# Fitting an antibody to the Pam3 plug protein gp18

The binder covers a patch of strands and neighbouring loops on its target, the cyanophage baseplate Pam3 plug gp18 domain-containing protein. The strands mix hydrophobic and charged side chains, and one loop carries a run of acidic residues.

Target sequence: MDYEIPLNFGNQKFNIKLGTTQYKLQLIYRAEQWYLDIFDNAENPLIAGLPMLVGDNLLVQHQHIIKGALYVLNTNEDESQTFSDLSTRIKLFWSDT

Starting antibody Fv: VH: QVQLQESGPGLVKPSETLSLTCTVSGFEKFVDHLYWVRQAPGKGLEWLGVILNESKKYYNTPFTSRLTISVDTSKNQFSLKLSSVTAADTAVYYCARRNGRKGNHWGQGTLVTVSS VL: EIVLTQSPDFQSVTPKEKVTITCRASQSVSSTLHWYQQKPDQSPKLLIKHASQSVSGIPSRFSGSGSGTDFTLTINSLEAEDAATYYCQQSEDYPRTFGQGTKLEIK

Backbone model:
């Protein structure tokens, strides 16, 4: 089941429950691309600097840390990213299966 | 190379639902933009809608009440249903995909005639 | 919705001549404008993507230019097999839209 993670305009950091576990997600725009950082509930960094790329599960090499999947959807067909694209053209999905 | 193939009945009665399926070889979840375009005889191309996943679909404004596009990723298929058809819906229907990495591909098209 | 207006609607051309087709958008589409060729009884085929980018397998005589609202498809030294209908299509916003088409015939 794929679940959309609600995003706001601009750089952000927020709490979210993925599966049974609470995390803190941070999205930062730099170098013409969006990046995702993931922290535990105590603000310890778990995974940093994930490029928000369309395609494979962002967590594919991090299953020992977080079991599950994060997928990016981008309505820009060339997969381009601007600062204003987050929440509008760039979406983030959690998948438990 | 990615291949698309439309299938479905070529004749539909007025007021019924036009139903088409497109099989997309090499489908890539969250990467492929899968869309339908139609072309009435002698007319131009008309963009109908796109599906990006089950929750992200966009329809052309005249079709928002009649058109449903869906995808079955386990079968590499996506479908079009157009309800309450009239003779104005007679057209060649194309399925297509755009993928920022693999380019743009179209099916061969299938003629659907709406007639009693 | 973004309306695309092509010019001309129809053009009869001599082989080896240069052909120019224009597409005007009702609002800026930046560079997200694409050109398609459609021959009778065939599916559309992508010729130029993102205003001016080449597509693999397309002859170099096809080129595109423009940004914002005004775009041009150019065929340098027309060949007989280029007789077709040409469409511009924008992907800046949903719904996507096509121009009305430009039919080229060979004299």

All structures and binding outcomes here are computed estimates, and none has been measured. Numbering is sequential along each chain. Binder residues are marked VH or VL, and unmarked residues belong to the target. Each candidate is built from and compared with the template, the best design so far.

## VH CDR1 and the strands

Problem: The swap is F to L at VH position 30, whose ring rests against D2, Y71, L73 and F93. Is this candidate a stronger predicted binder than the template?

Solution: No, it is predicted to be far weaker, with no reliable bound arrangement. Leucine is also hydrophobic, but probably cannot cover this patch as a broad, flat ring does.

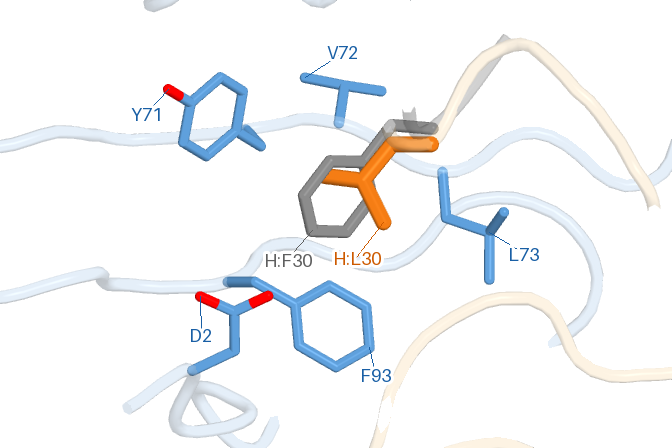
F to L at VH position 30 near Y71, L73 and F93, with the old side chain gray, the new one orange and target residues blue. These views use one predicted model apiece and draw its polar contacts as dashes; the text goes by what most predictions agree on, which may be fewer bonds.

Problem: VH K29 forms a salt bridge with D2. After K to R at VH position 29, how well does the antibody bind?

Solution: Better, by prediction, and this candidate becomes the template. The salt bridge remains, and arginine's wider charged group may meet the carboxylate at a better angle.

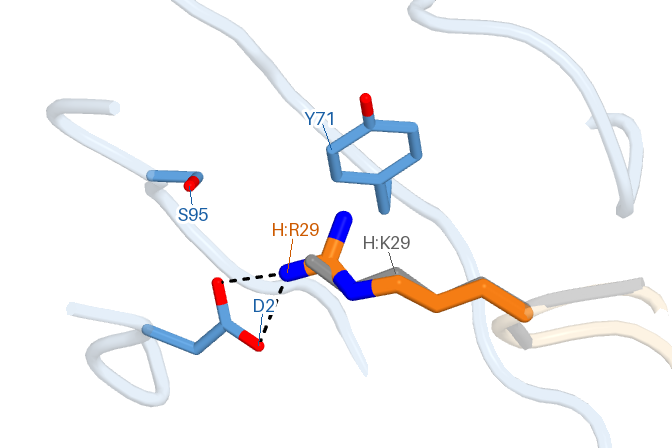
K to R at VH position 29, beside D2 and Y71.

## The acidic loop and its surroundings

Problem: This candidate swaps Y to K at VH position 58 and R to P at VH position 98. The tyrosine grazes T75 and K91, while the arginine pairs with E77. Would the grip strengthen?

Solution: No, the predicted grip weakens greatly, and placement becomes uncertain. Proline removes a positive charge and may distort its loop, though either swap could contribute.

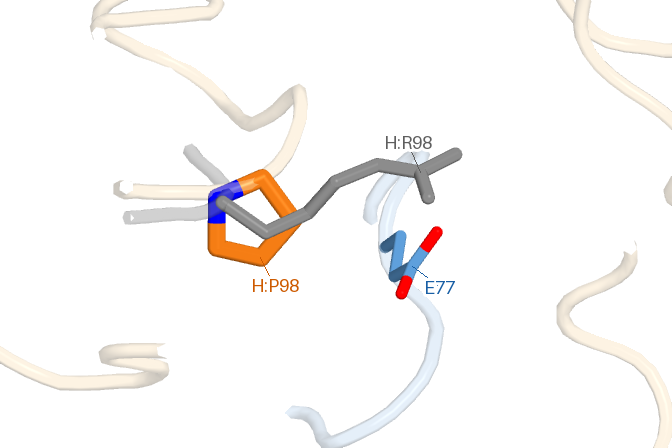
R to P at VH position 98, beside E77.

Problem: VH F30 covers the hydrophobic patch, and VL H50 hydrogen-bonds to D78. True or false: F to K at VH position 30 with H to N at VL position 50 makes a weaker binder.

Solution: True, computed binding is far weaker, and no convincing complex emerges. Burying lysine's charge is probably costly, and asparagine may not reach D78.

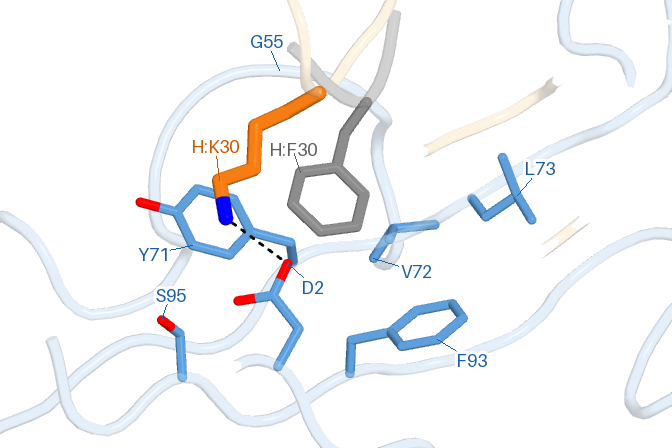
F to K at VH position 30, near Y71, L73 and F93.

Problem: VH R29 pairs with D2, and VH G100 shares a backbone hydrogen bond with E77. How does R to K at VH position 29 with G to I at VH position 100 look for binding?

Solution: Poor; predicted binding deteriorates sharply, leaving the docking unresolved. Lysine undoes the earlier gain, and isoleucine, branched close to its backbone, may crowd the loop.

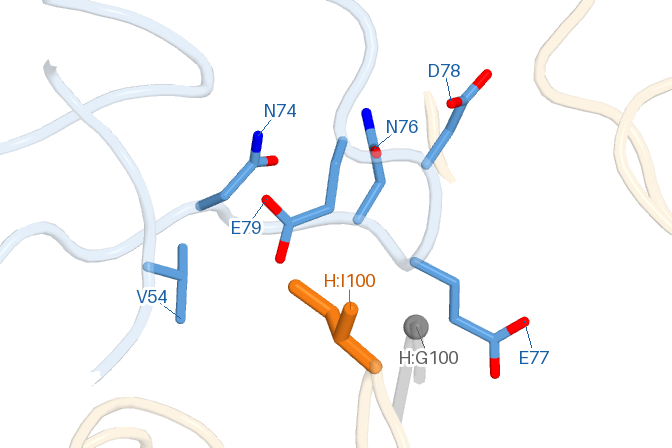
G to I at VH position 100, near E77, D78 and E79.

Problem: VH Y35 and VH G100 both hydrogen-bond to E77. With Y to H at VH position 35 and G to K at VH position 100, would the complex be more or less stable?

Solution: More stable, as modelled, and both swaps enter the template. Histidine keeps the bond to E77, lysine trades the backbone bond for contact with D78 and E79, and VH Y58 settles against T75. Positive charge plausibly suits this loop, but the swaps' effects cannot be separated.

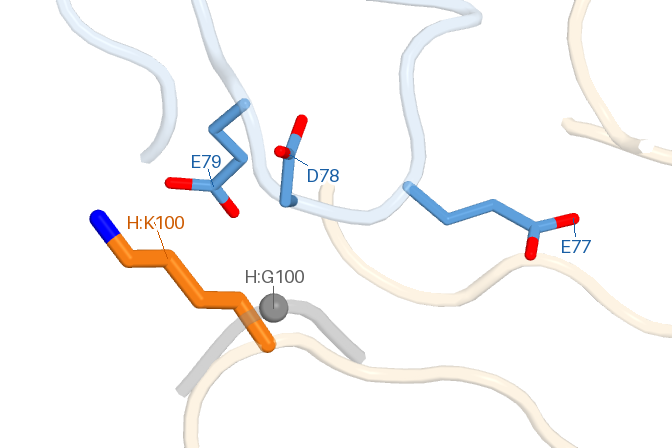
G to K at VH position 100, beside E77, D78 and E79.

Problem: VH R98 and VH R101 form salt bridges with E77 and E79, respectively. Does R to I at VH position 98 with R to E at VH position 101 give a stronger binder?

Solution: No, a far weaker one is predicted, with no dependable placement. Removing two positive charges and adding a negative one probably turns attraction toward repulsion.

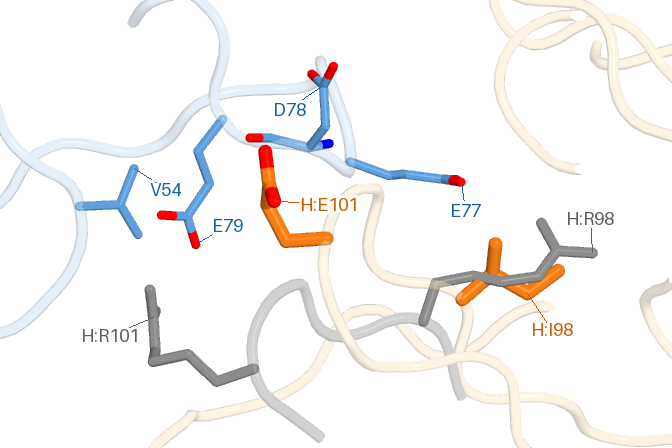
R to I at VH position 98 and R to E at VH position 101, overlaid on the template's pose near E77 and E79.

Problem: VH H35 bonds to E77, and VH K100 lies against D78 and E79. After H to N at VH position 35 and K to Y at VH position 100, how well does the antibody bind?

Solution: Much less well, by prediction. Tyrosine hydrogen-bonds to E79 and the V54 backbone, but asparagine makes no lasting contact. Salt bridges from VH R101 to E79 and VL D93 to R89 also disappear. The losses seem to outweigh the new bonds.

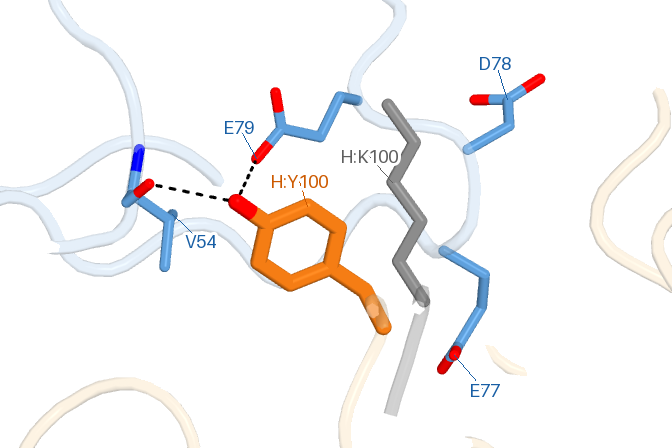
K to Y at VH position 100, near V54, D78 and E79.

Problem: VH V31 touches V54, and VH K100 meets D78 and E79. Would V to R at VH position 31 with K to V at VH position 100 strengthen the grip?

Solution: No, the modelled grip weakens. Arginine bonds to the V54 backbone and pairs with D56 and E79, while valine still touches D78 and E79. However, VH R101 loses E79, so the arginines may be competing for one partner.

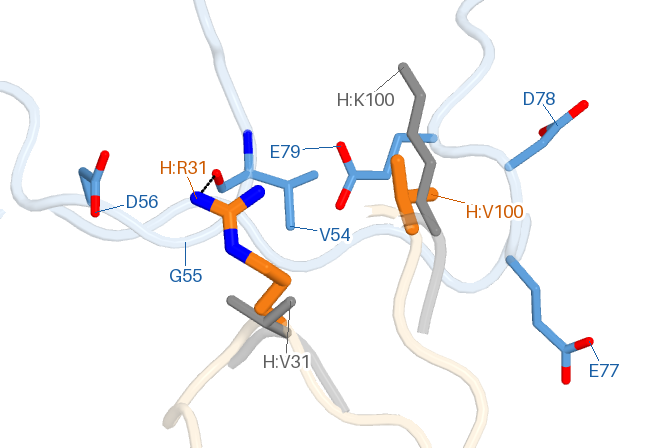
V to R at VH position 31 and K to V at VH position 100, near V54, D56 and E79.

## The rim around D2

Problem: VH R29 pairs with D2, and VH N53 brushes L73 and F93. True or false: R to K at VH position 29 with N to S at VH position 53 weakens binding.

Solution: True, predicted binding falls steeply. Lysine keeps the salt bridge and touches Y71, while serine only skims D2. Elsewhere, VH F30 loses D2, VH L52 loses T75 and VL D93 loses R89, suggesting a wider shift in fit.

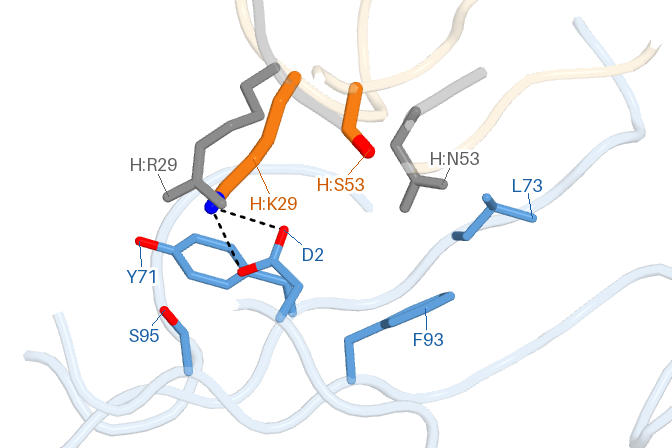
R to K at VH position 29 and N to S at VH position 53, near D2, Y71 and F93.

Problem: This candidate swaps Y for the arginine that pairs with D2. How does R to Y at VH position 29 look for binding?

Solution: Poor; computed binding deteriorates greatly. Tyrosine hardly reaches D2, VH K100 shifts from D78 toward V54, and the bridges to E79 and R89 from VH R101 and VL D93 vanish. A positive charge here probably helps anchor the rim.

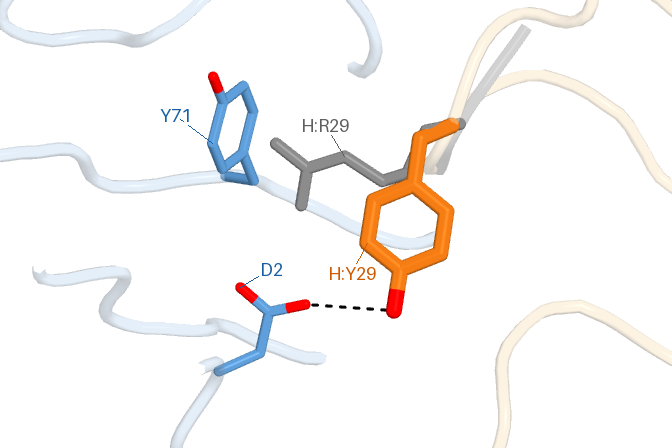
R to Y at VH position 29, beside D2 and Y71.

## Across the loop and strands

Problem: VH H33 bonds to the N74 backbone, while VL R96 bonds to the T75 backbone and pairs with E77. With H to Q at VH position 33 and R to S at VL position 96, would the complex be more or less stable?

Solution: Far less stable, by prediction, with no clear binding position. Serine is probably too short to replace arginine and lacks its charge. Glutamine's share of the loss is unknown.

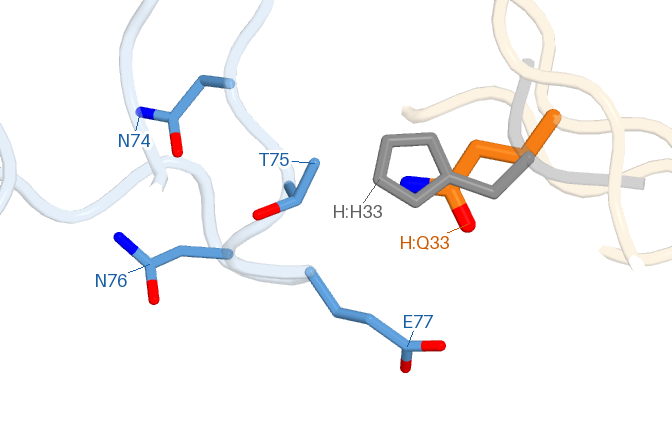
H to Q at VH position 33, near N74, T75 and E77.

Problem: VH F30 sits on the hydrophobic patch, and VL H50 touches D78. Does F to M at VH position 30 with H to Y at VL position 50 give a stronger binder?

Solution: No, it is expected to be far weaker, and its orientation is uncertain. Methionine may miss the ring's flat contact, and tyrosine may crowd D78.

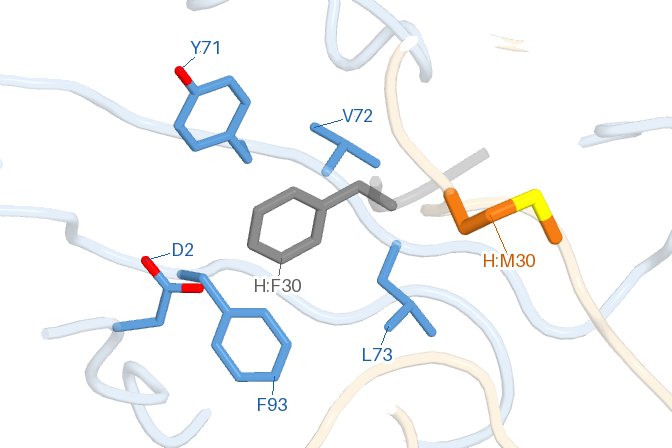
F to M at VH position 30, overlaid on the template's pose near Y71, L73 and F93.

Problem: VH R101 pairs with E79. After R to D at VH position 101, how well does the antibody bind?

Solution: Much less well, as modelled. Aspartate finds no steady partner, VH K56 loses F93, and VL D93 loses R89. The acidic loop likely repels the new charge.

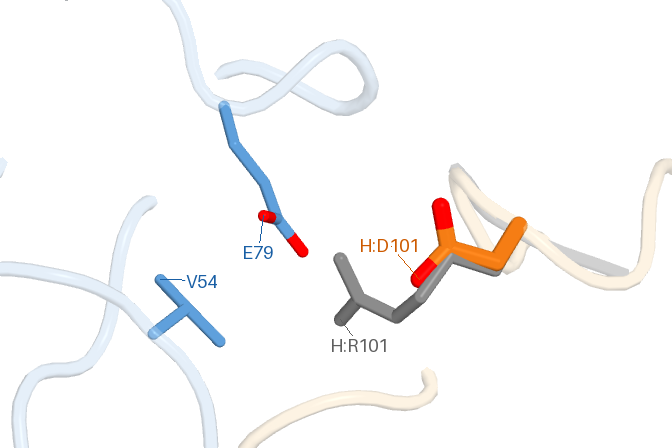
R to D at VH position 101, near V54 and E79.

Problem: VH K56 pairs with E4 and lies along L73, F93 and the like-charged K91, while VH K100 touches D78 and E79. Would K to E at VH position 56 with K to I at VH position 100 strengthen the grip?

Solution: No, the predicted grip is far weaker. Glutamate pairs with K91 but sits near the negative E4. Isoleucine keeps the loop contacts, yet VH R101 loses E79. The candidate seems to exchange one repulsion for another while shedding useful positive charge.

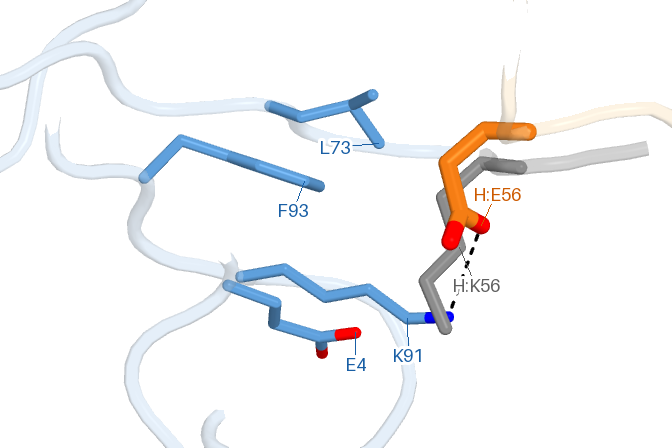
K to E at VH position 56, among E4, L73, K91 and F93.

Problem: VH L52 rests on L73 and T75, and VL Y94 on T75. True or false: L to I at VH position 52 with Y to F at VL position 94 makes a weaker binder.

Solution: False, predicted binding is stronger, and both swaps join the template. Both positions keep their partners, and VL D93 loses R89, so the contacts do not explain the gain. A snugger fit around T75 is one possibility.

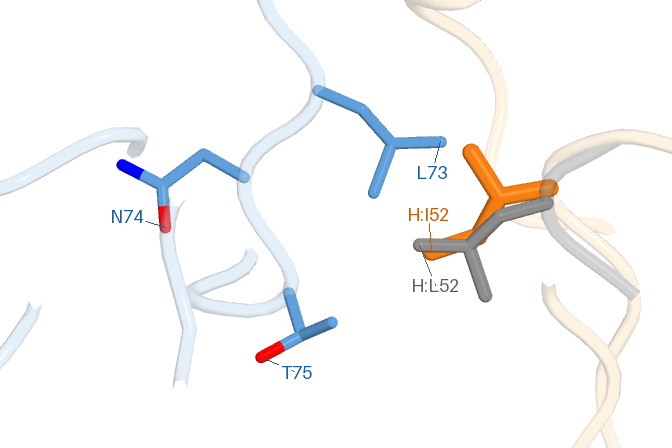
L to I at VH position 52, beside L73 and T75.

Problem: VH F30 covers the hydrophobic patch, and VL R96 holds E77 and the T75 backbone. How does F to L at VH position 30 with R to K at VL position 96 look for binding?

Solution: Poor; modelled binding drops sharply, with no trustworthy bound structure. Leucine alone is damaging in the first candidate, so lysine's effect cannot be judged.

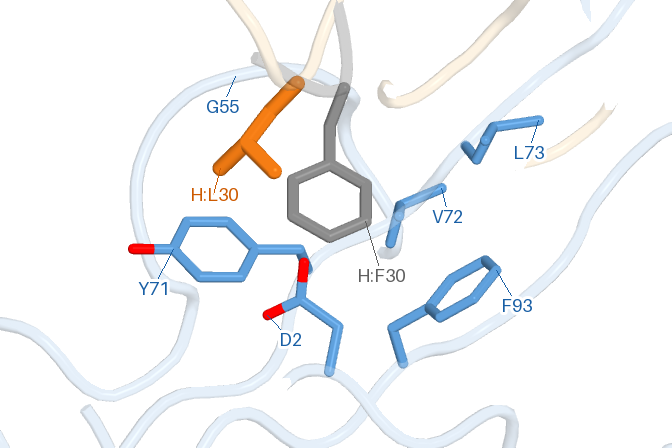
F to L at VH position 30, overlaid on the template's pose near D2, Y71 and F93.

## The whole interface

The best design is the candidate with VH I52 and VL F94, which also carries VH R29, VH H35 and VH K100. Its predicted binding is far better than the starting antibody's.

Final sequence: VH: QVQLQESGPGLVKPSETLSLTCTVSGFERFVDHLHWVRQAPGKGLEWLGVIINESKKYYNTPFTSRLTISVDTSKNQFSLKLSSVTAADTAVYYCARRNKRKGNHWGQGTLVTVSS VL: EIVLTQSPDFQSVTPKEKVTITCRASQSVSSTLHWYQQKPDQSPKLLIKHASQSVSGIPSRFSGSGSGTDFTLTINSLEAEDAATYYCQQSEDFPRTFGQGTKLEIK

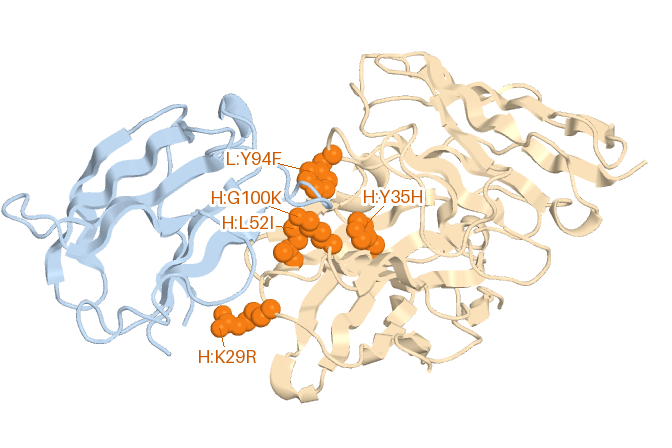
The final complex, with the target pale blue, the binder pale orange and side chains that differ from the start as orange spheres.

On the strands, the predictions favor phenylalanine at VH position 30 over Y71, L73 and F93, with VH R29 pairing with D2 and VH K56 with E4. Around T75, they favor the hydrophobic pair VH I52 and VL F94.

At the acidic loop, they favor positive charges and hydrogen-bonding side chains. VH H33, VH H35, VH R98 and VL R96 surround E77, while VH K100 and VL H50 meet D78. Arginine also beats aspartate at VH position 101, although its bridge to E79 is absent from the final model.

The predictions argue against replacing the ring at VH position 30, placing acids near the target's acids, or giving up the salt bridges to D2 and E77. New contacts alone do not ensure better predicted binding, especially when existing ones are lost.